Scientist: The target is signal peptidase I from Paenibacillus: MPYILILFMLLVSGIGDHSAYKHYIADGPSMEPTISAGERLTVDTQYYSNHDFERGDLIVFNEPSEDVTFIKRIVGLPGERIKLAGNVLYINGAPLKETYLQDPADPDSPNGDMEEMKIPENSVFVLGDNRGDSVDSRMLGAIPEDQIIGKVAQNWHP

The starting minibinder is: MPPPPDAARRREAEREAEAFRERLRERARRLGSQGLAIVERVAEAYVEYLLRQRAGGRVQYVFAW

Modelled complex:
Amino acid sequence: MPYILILFMLLVSGIGDHSAYKHYIADGPSMEPTISAGERLTVDTQYYSNHDFERGDLIVFNEPSEDVTFIKRIVGLPGERIKLAGNVLYINGAPLKETYLQDPADPDSPNGDMEEMKIPENSVFVLGDNRGDSVDSRMLGAIPEDQIIGKVAQNWHP
Amino acid sequence: MPPPPDAARRREAEREAEAFRERLRERARRLGSQGLAIVERVAEAYVEYLLRQRAGGRVQYVFAW
């Protein structure tokens, strides 16, 4: 690729990336230890126009009946069945290994129990990583895709 | 006399947080007393979130509760 095209792509990408990204500060502990309270986040607001939702994605979304923007992790995908029992998350009847949890057996941070539900085809099911200190889909229900602002960008930034 | 602007904003946020608590309380009952305890803590945090978000600065916050 010629150097002129590389420079043009960088300039256009920089303008587009600036307008496509929103910056937030995390207000609270519900995503600890993954995201600390007060941590700065970059959200890609265009990510899902070209990508499917993936299990494990960190997302920012609006709650329509409230003046609030949440951050949570997708743990259930459209059309799946999800259950929480015995501090284990089940997807379509199979236990899910949640590597992002600090200690899934911690009695002070329980998942709670939830009867199996089917996630609507236009929705995701989200949980905070800090399970004992999170208002998430266990109370909010599945999150319609049209409420999702974007995906938290991977975080190595210098 | 009307209250000072900061006090009025706090009272409005407190009313919104109360409504939020009540909406979540119904859904939280299916999770039992643990769910209700979470809602109480989160409703208190929501007041401070609204005040911080509405302070007129350039910084945006996401509610991580």

Where does it sit?

Colleague: Its two helices cover target V135, M139 and the acidic E66 and D67. Its C-terminal strand pairs with target I25, D27 and T69, ending near S30 and K72. All structures and binding changes here are computed, not measured in the lab.

Scientist: Would one anticipate weaker binding from R41T+F63Y+A64N?

Colleague: Yes, much weaker binding is anticipated, with no reliable pose. Threonine cannot keep R41's salt bridge to target D133, and the other changes enlarge residues beside target F70 and G28. Any could be responsible.

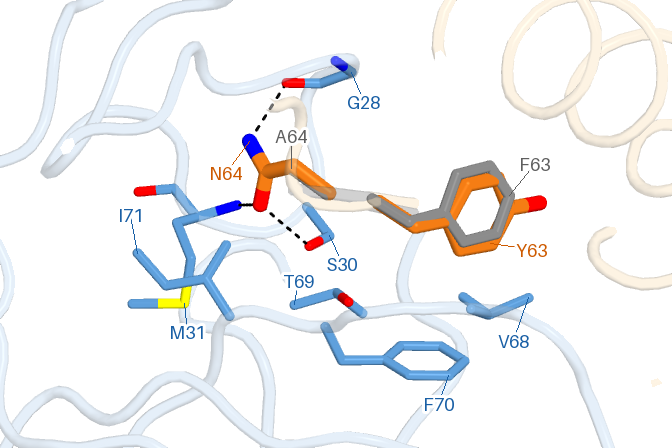
A64N and F63Y near target G28, S30 and F70, with old side chains gray, new ones orange and target residues blue. Each close-up shows one of several predicted models, with close polar atoms joined by dashes; the discussion ignores those that don't recur across predictions.

Scientist: Does L31M+V59E+W65F lose predicted affinity?

Colleague: No, predicted affinity is about preserved. On the target, M31 touches R138 as well as M139, and E59 adds a salt bridge to R40. Binder F65 keeps the backbone bonds to target S30, K72 and V135, so tryptophan seems dispensable.

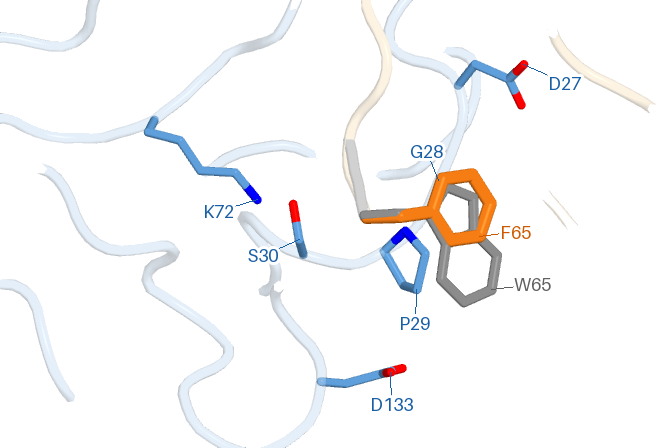
W65F near target D27, G28, P29 and S30.

Scientist: Is modelled binding gained or reduced with R23K+R27Y, in the first helix?

Colleague: Reduced, in the model. Lysine keeps the salt bridge to target E66. Tyrosine still lies against target M139 but drops arginine's hydrogen bond to the L140 backbone. The second helix loses contacts too, perhaps sitting less snugly.

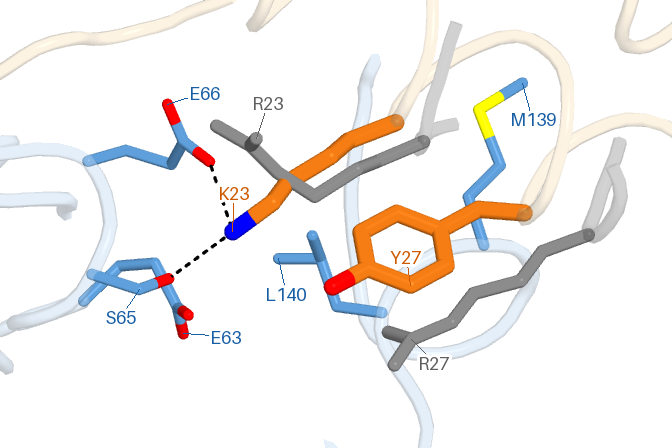
R23K and R27Y near target E66, M139 and L140.

Scientist: Where does A28L+Y46N+R54Y land relative to the best design so far?

Colleague: Far below it, with no dependable predicted pose. Leucine may crowd target M139, asparagine offers less surface to V68, and tyrosine cannot form R54's salt bridge to target D67.

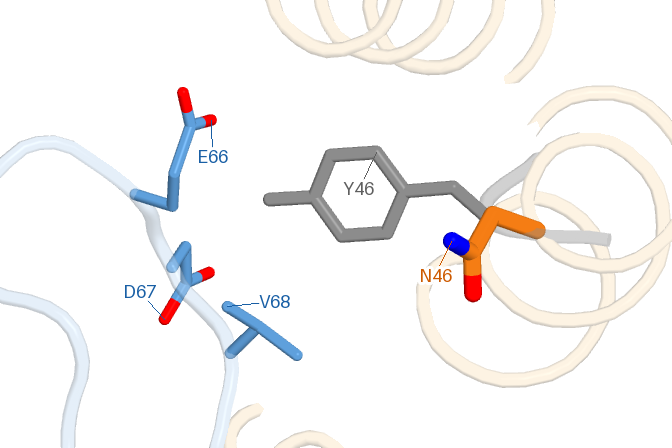
Y46N on the earlier design's pose, near target E66, D67 and V68.

Scientist: Assume F63Y+A64V were introduced. Is binding predicted to drop?

Colleague: Yes, sharply. The binder's strand slips by two residues: V64 takes V62's place against target Y24, V60 and I71, while Y63 moves to I25 and D27. Valine may fit poorly where alanine sat.

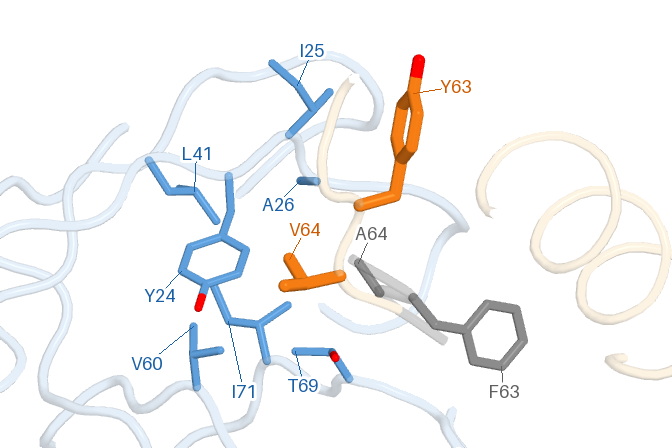
A64V and F63Y near target Y24, V60 and I71, with the old binder laid onto the new pose.

Scientist: Would one expect R23Y+F63Y to bind less well?

Colleague: Yes, far weaker binding is expected. Binder position 23 loses its salt bridge to target E66. Y63 still touches target V68 and F70 but loses a backbone bond to I71. Every F63Y mutant so far fares badly, though none isolates the added hydroxyl.

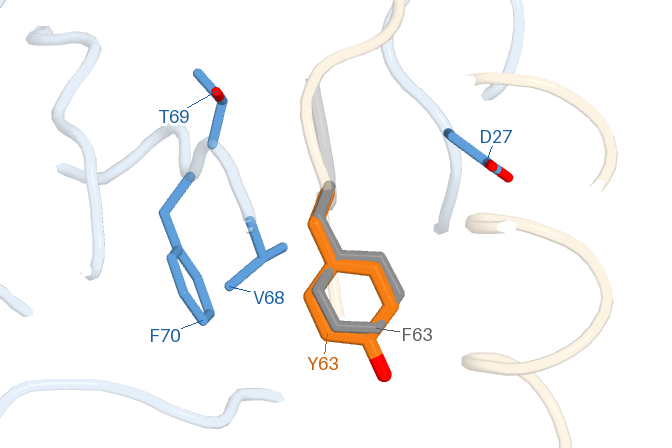
F63Y near target V68, T69 and F70.

Scientist: Does Y46L+Q60R lose affinity in the prediction?

Colleague: No, it gains predicted affinity and becomes the best design so far, so both changes carry forward. Leucine in the second helix gives up tyrosine's hydrogen bonds to target E66 and D67 but still covers V68, suggesting nonpolar contact suffices there. Binder R60 keeps the strand pairing and extends along target Y24 to K22. Either change could be helping.

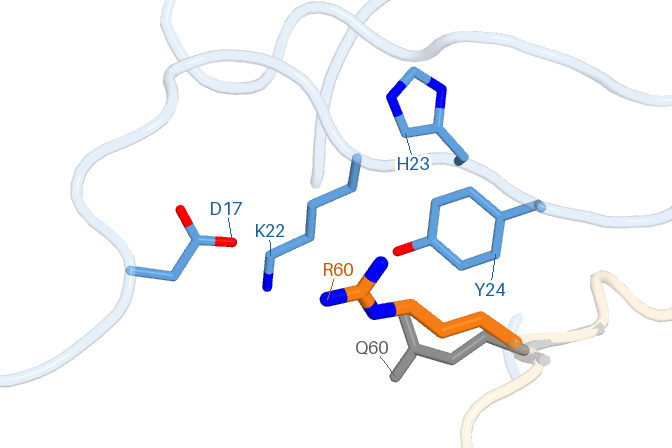
Q60R near target K22, H23 and Y24.

Scientist: Is predicted binding gained or reduced with V39M+V62Y?

Colleague: Greatly reduced, and the predicted pose is uncertain. Binder V62 nestles among target Y24, A26, V60 and I71, a pocket probably too small for tyrosine. Methionine could also disturb position 39's fit against target M139.

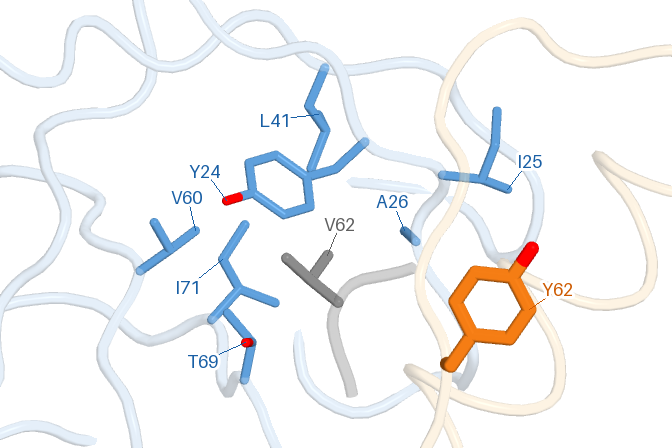
V62Y on the earlier design's pose, near target Y24, A26, V60 and I71.

Scientist: Where does A64Y+W65H land?

Colleague: Far below the best design so far, without a trustworthy predicted pose. Binder A64 lies tight against target G28, its backbone bonded to D27 and S30, so a ring there plausibly clashes. Histidine's share cannot be separated here.

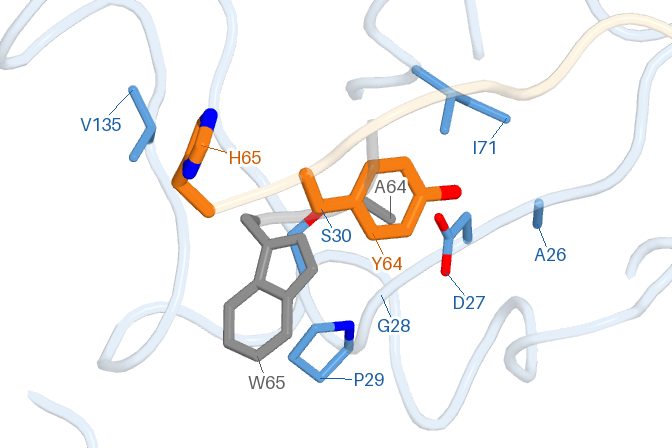
A64Y and W65H near target D27, G28, S30 and I71.

Scientist: Suppose we introduce R41V+Y61N. Is binding predicted to drop?

Colleague: Yes, steeply. Valine loses the salt bridge to target D133, and asparagine on the strand no longer covers target I25. Binder R54's salt bridge to target D67 also disappears.

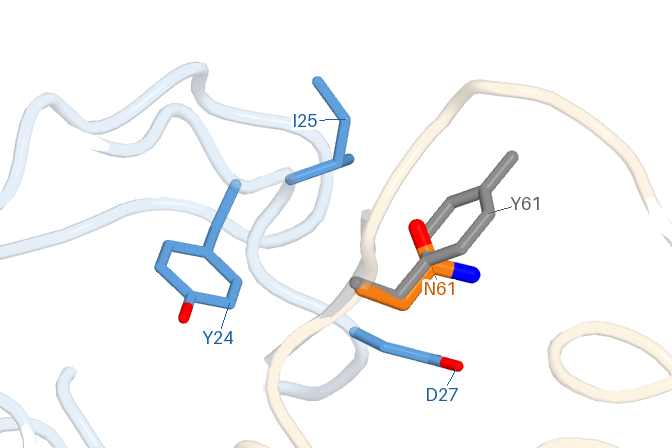
Y61N near target Y24, I25 and D27.

Scientist: Would one anticipate poorer binding from L31D+I38W+R52N?

Colleague: Yes, poorer binding is anticipated. Binder W38 adds a hydrogen bond to target D133 and contacts with S134 and V135. But charged D31 leaves the hydrophobic target M139, and N52 loses the salt bridge to target D27. Extra contacts alone do not ensure a gain.

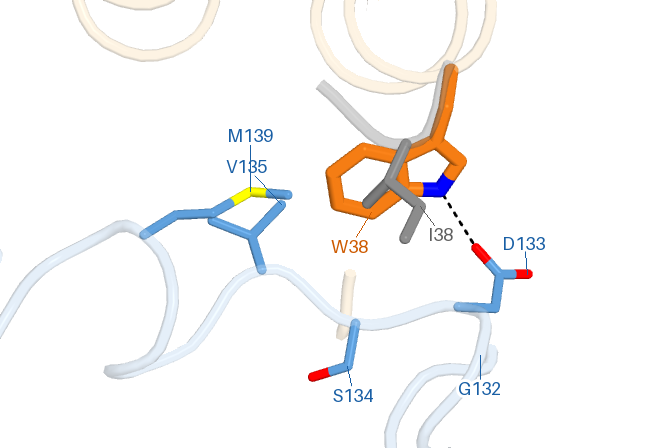
I38W near target D133, S134, V135 and M139.

Scientist: Does V59T+Y61R+W65H lose modelled affinity?

Colleague: No, modelled affinity stays about the same. Threonine still touches target I25, and histidine reproduces tryptophan's contacts. Binder R61 only grazes the target, so that ring seems dispensable. In hindsight, A64Y is the likelier problem in A64Y+W65H.

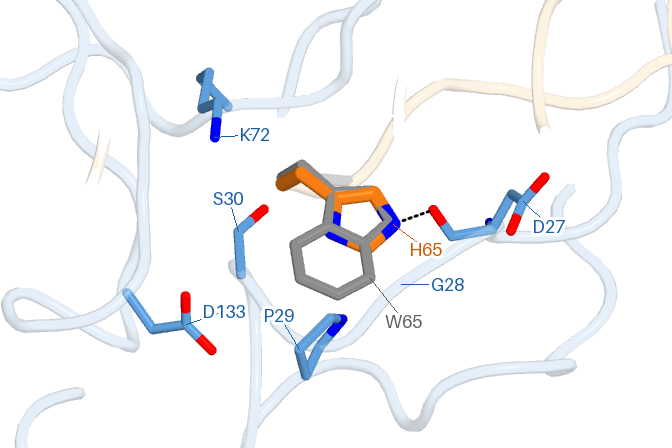
W65H near target D27, G28, P29 and S30.

Scientist: Is binding gained or reduced with Q34R+V42K+W65H?

Colleague: Gained, by prediction, making this the best design so far, with all three changes kept. In the second helix, R34 rests on target P110, which glutamine only brushed. Binder K42 retains valine's contact with target V135 and adds a salt bridge to D133, while H65 keeps its hydrogen bonds. Lysine's long stem and positive tip suit that pair, though its contribution is not isolated.

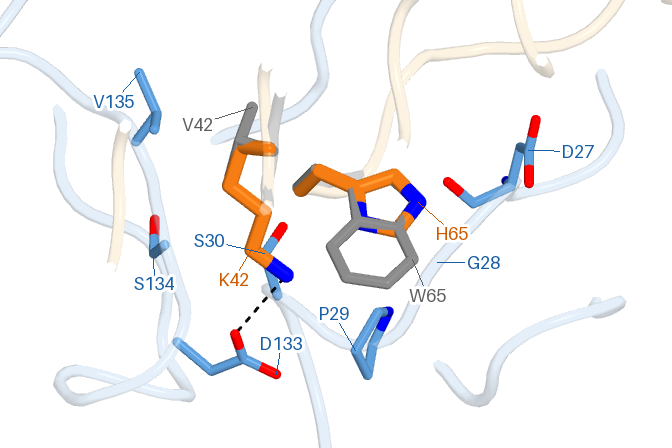
V42K and W65H near target G28, S30, D133 and V135.

Scientist: Where does R27Y+Y49I+H65W land?

Colleague: Far below the best design so far, with no settled predicted pose. Tryptophan worked at position 65 before, so the other changes are likelier causes. Isoleucine cannot make Y49's hydrogen bond to the target T69 backbone, and R27Y, beside target M139, featured in an earlier decline.

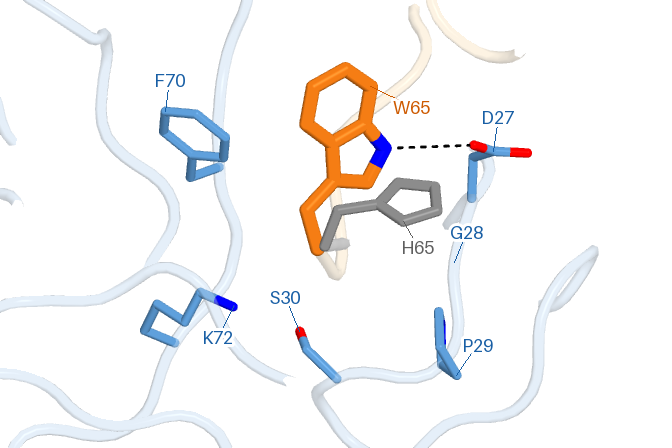
H65W near target D27, G28, S30 and K72.

Scientist: Assume G35F+R52A. Is binding predicted to drop?

Colleague: No, it is predicted to stay about level, and neither change is kept. Phenylalanine in the second helix reaches target G112, while alanine gives up the salt bridge to target D27. Either that bridge matters little or the new contact offsets it.

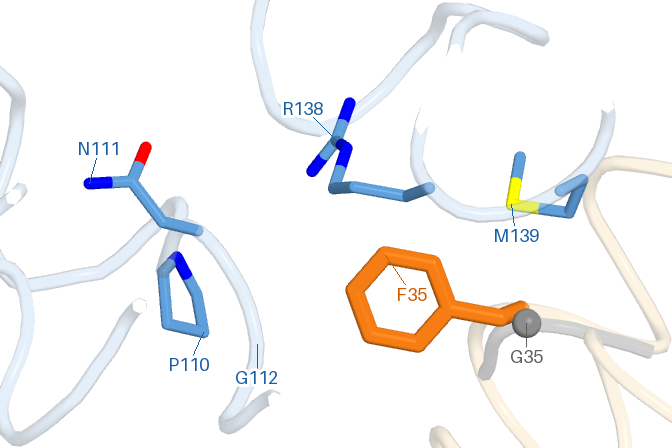
G35F near target P110, G112 and M139.

Scientist: Would one expect I38L+V59F+A64I to bind less well?

Colleague: Yes, much weaker binding is expected. Binder L38 shifts from target M139 toward V135, and F59 stays on target I25. Isoleucine at 64 reaches target M31, I35 and I71, while binder H65 loses its bond to target S30. That suggests crowding.

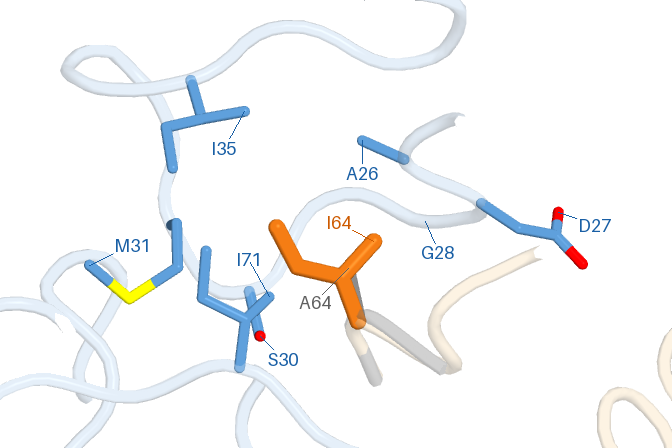
A64I near target S30, M31, I35 and I71.

Scientist: Does R60H+A64R lose predicted affinity?

Colleague: Yes, a great deal is predicted to be lost. Histidine keeps arginine's contacts with target Y24 and I25. Binder R64 gains hydrogen bonds to the target backbone but puts a large, charged group beside nonpolar I71. Binder R27 and L31 both leave target M139, perhaps displaced as a result.

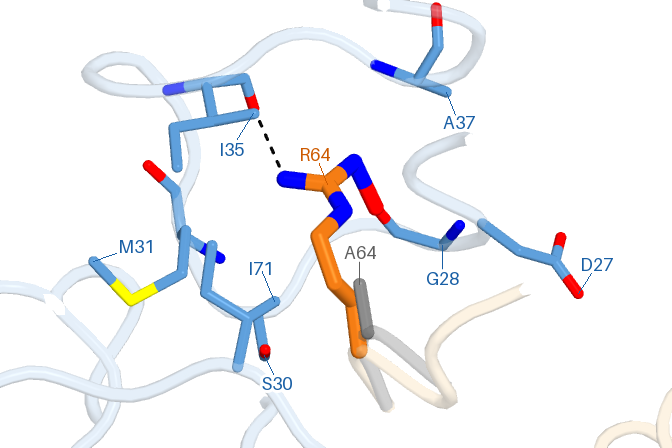
A64R near target G28, S30, I35 and I71.

Scientist: Is modelled binding gained or reduced with L50F+R52F+R54Y?

Colleague: Strongly reduced, in the model. Binder F50 adds contact with target V68, but the rings at 52 and 54 find no lasting partner, and the salt bridges to target D27 and D67 vanish. Since losing R52 was tolerable before, losing R54 or adding bulk may matter more.

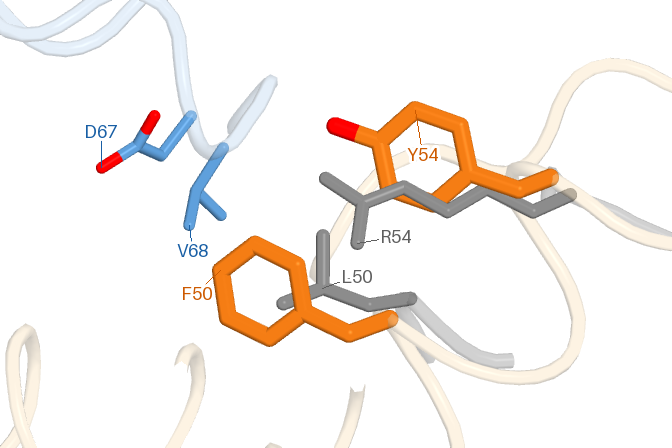
L50F and R54Y near target D67 and V68.

Scientist: Which design is best overall?

Colleague: The one carrying Q34R+V42K+Y46L+Q60R+W65H, whose predicted interface is confident and ranks above the start: MPPPPDAARRREAEREAEAFRERLRERARRLGSRGLAIVERKAEALVEYLLRQRAGGRVRYVFAH

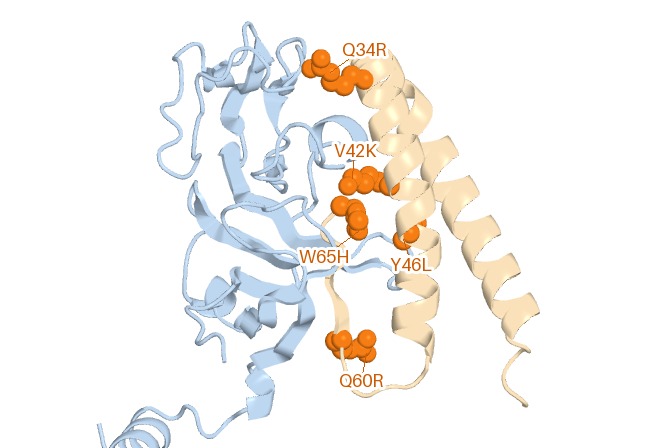
The final complex, with the target pale blue, the binder pale orange and side chains differing from the start as orange spheres.

Scientist: So what does this target want from a binder?

Colleague: The predictions favor a strand paired with target I25, D27 and T69. On it, they favor compact V62 in the hydrophobic pocket, F63 against target V68 and F70, and tiny A64 beside target G28. Binder positions 59 and 65 are more forgiving, probably because 59 sits at the edge and 65 bonds largely through its backbone.

On the helices, they favor nonpolar binder residues at 24, 31, 38 and 39 around target M139, with L46 and Y49 over target V68. Positive side chains suit the acidic patches: binder R41 and K42 at target D133, R54 at D67, and R23 near E63 and E66. Arginines at binder 34 and 60 accompany the predicted gains.

The changes to avoid are anything larger than alanine at binder position 64, tyrosine at 27, 62 or 63, aspartate at 31, and loss of the positive charge at 41 or 54. Each came with other changes, so these warnings are inferences, and real binding remains unknown.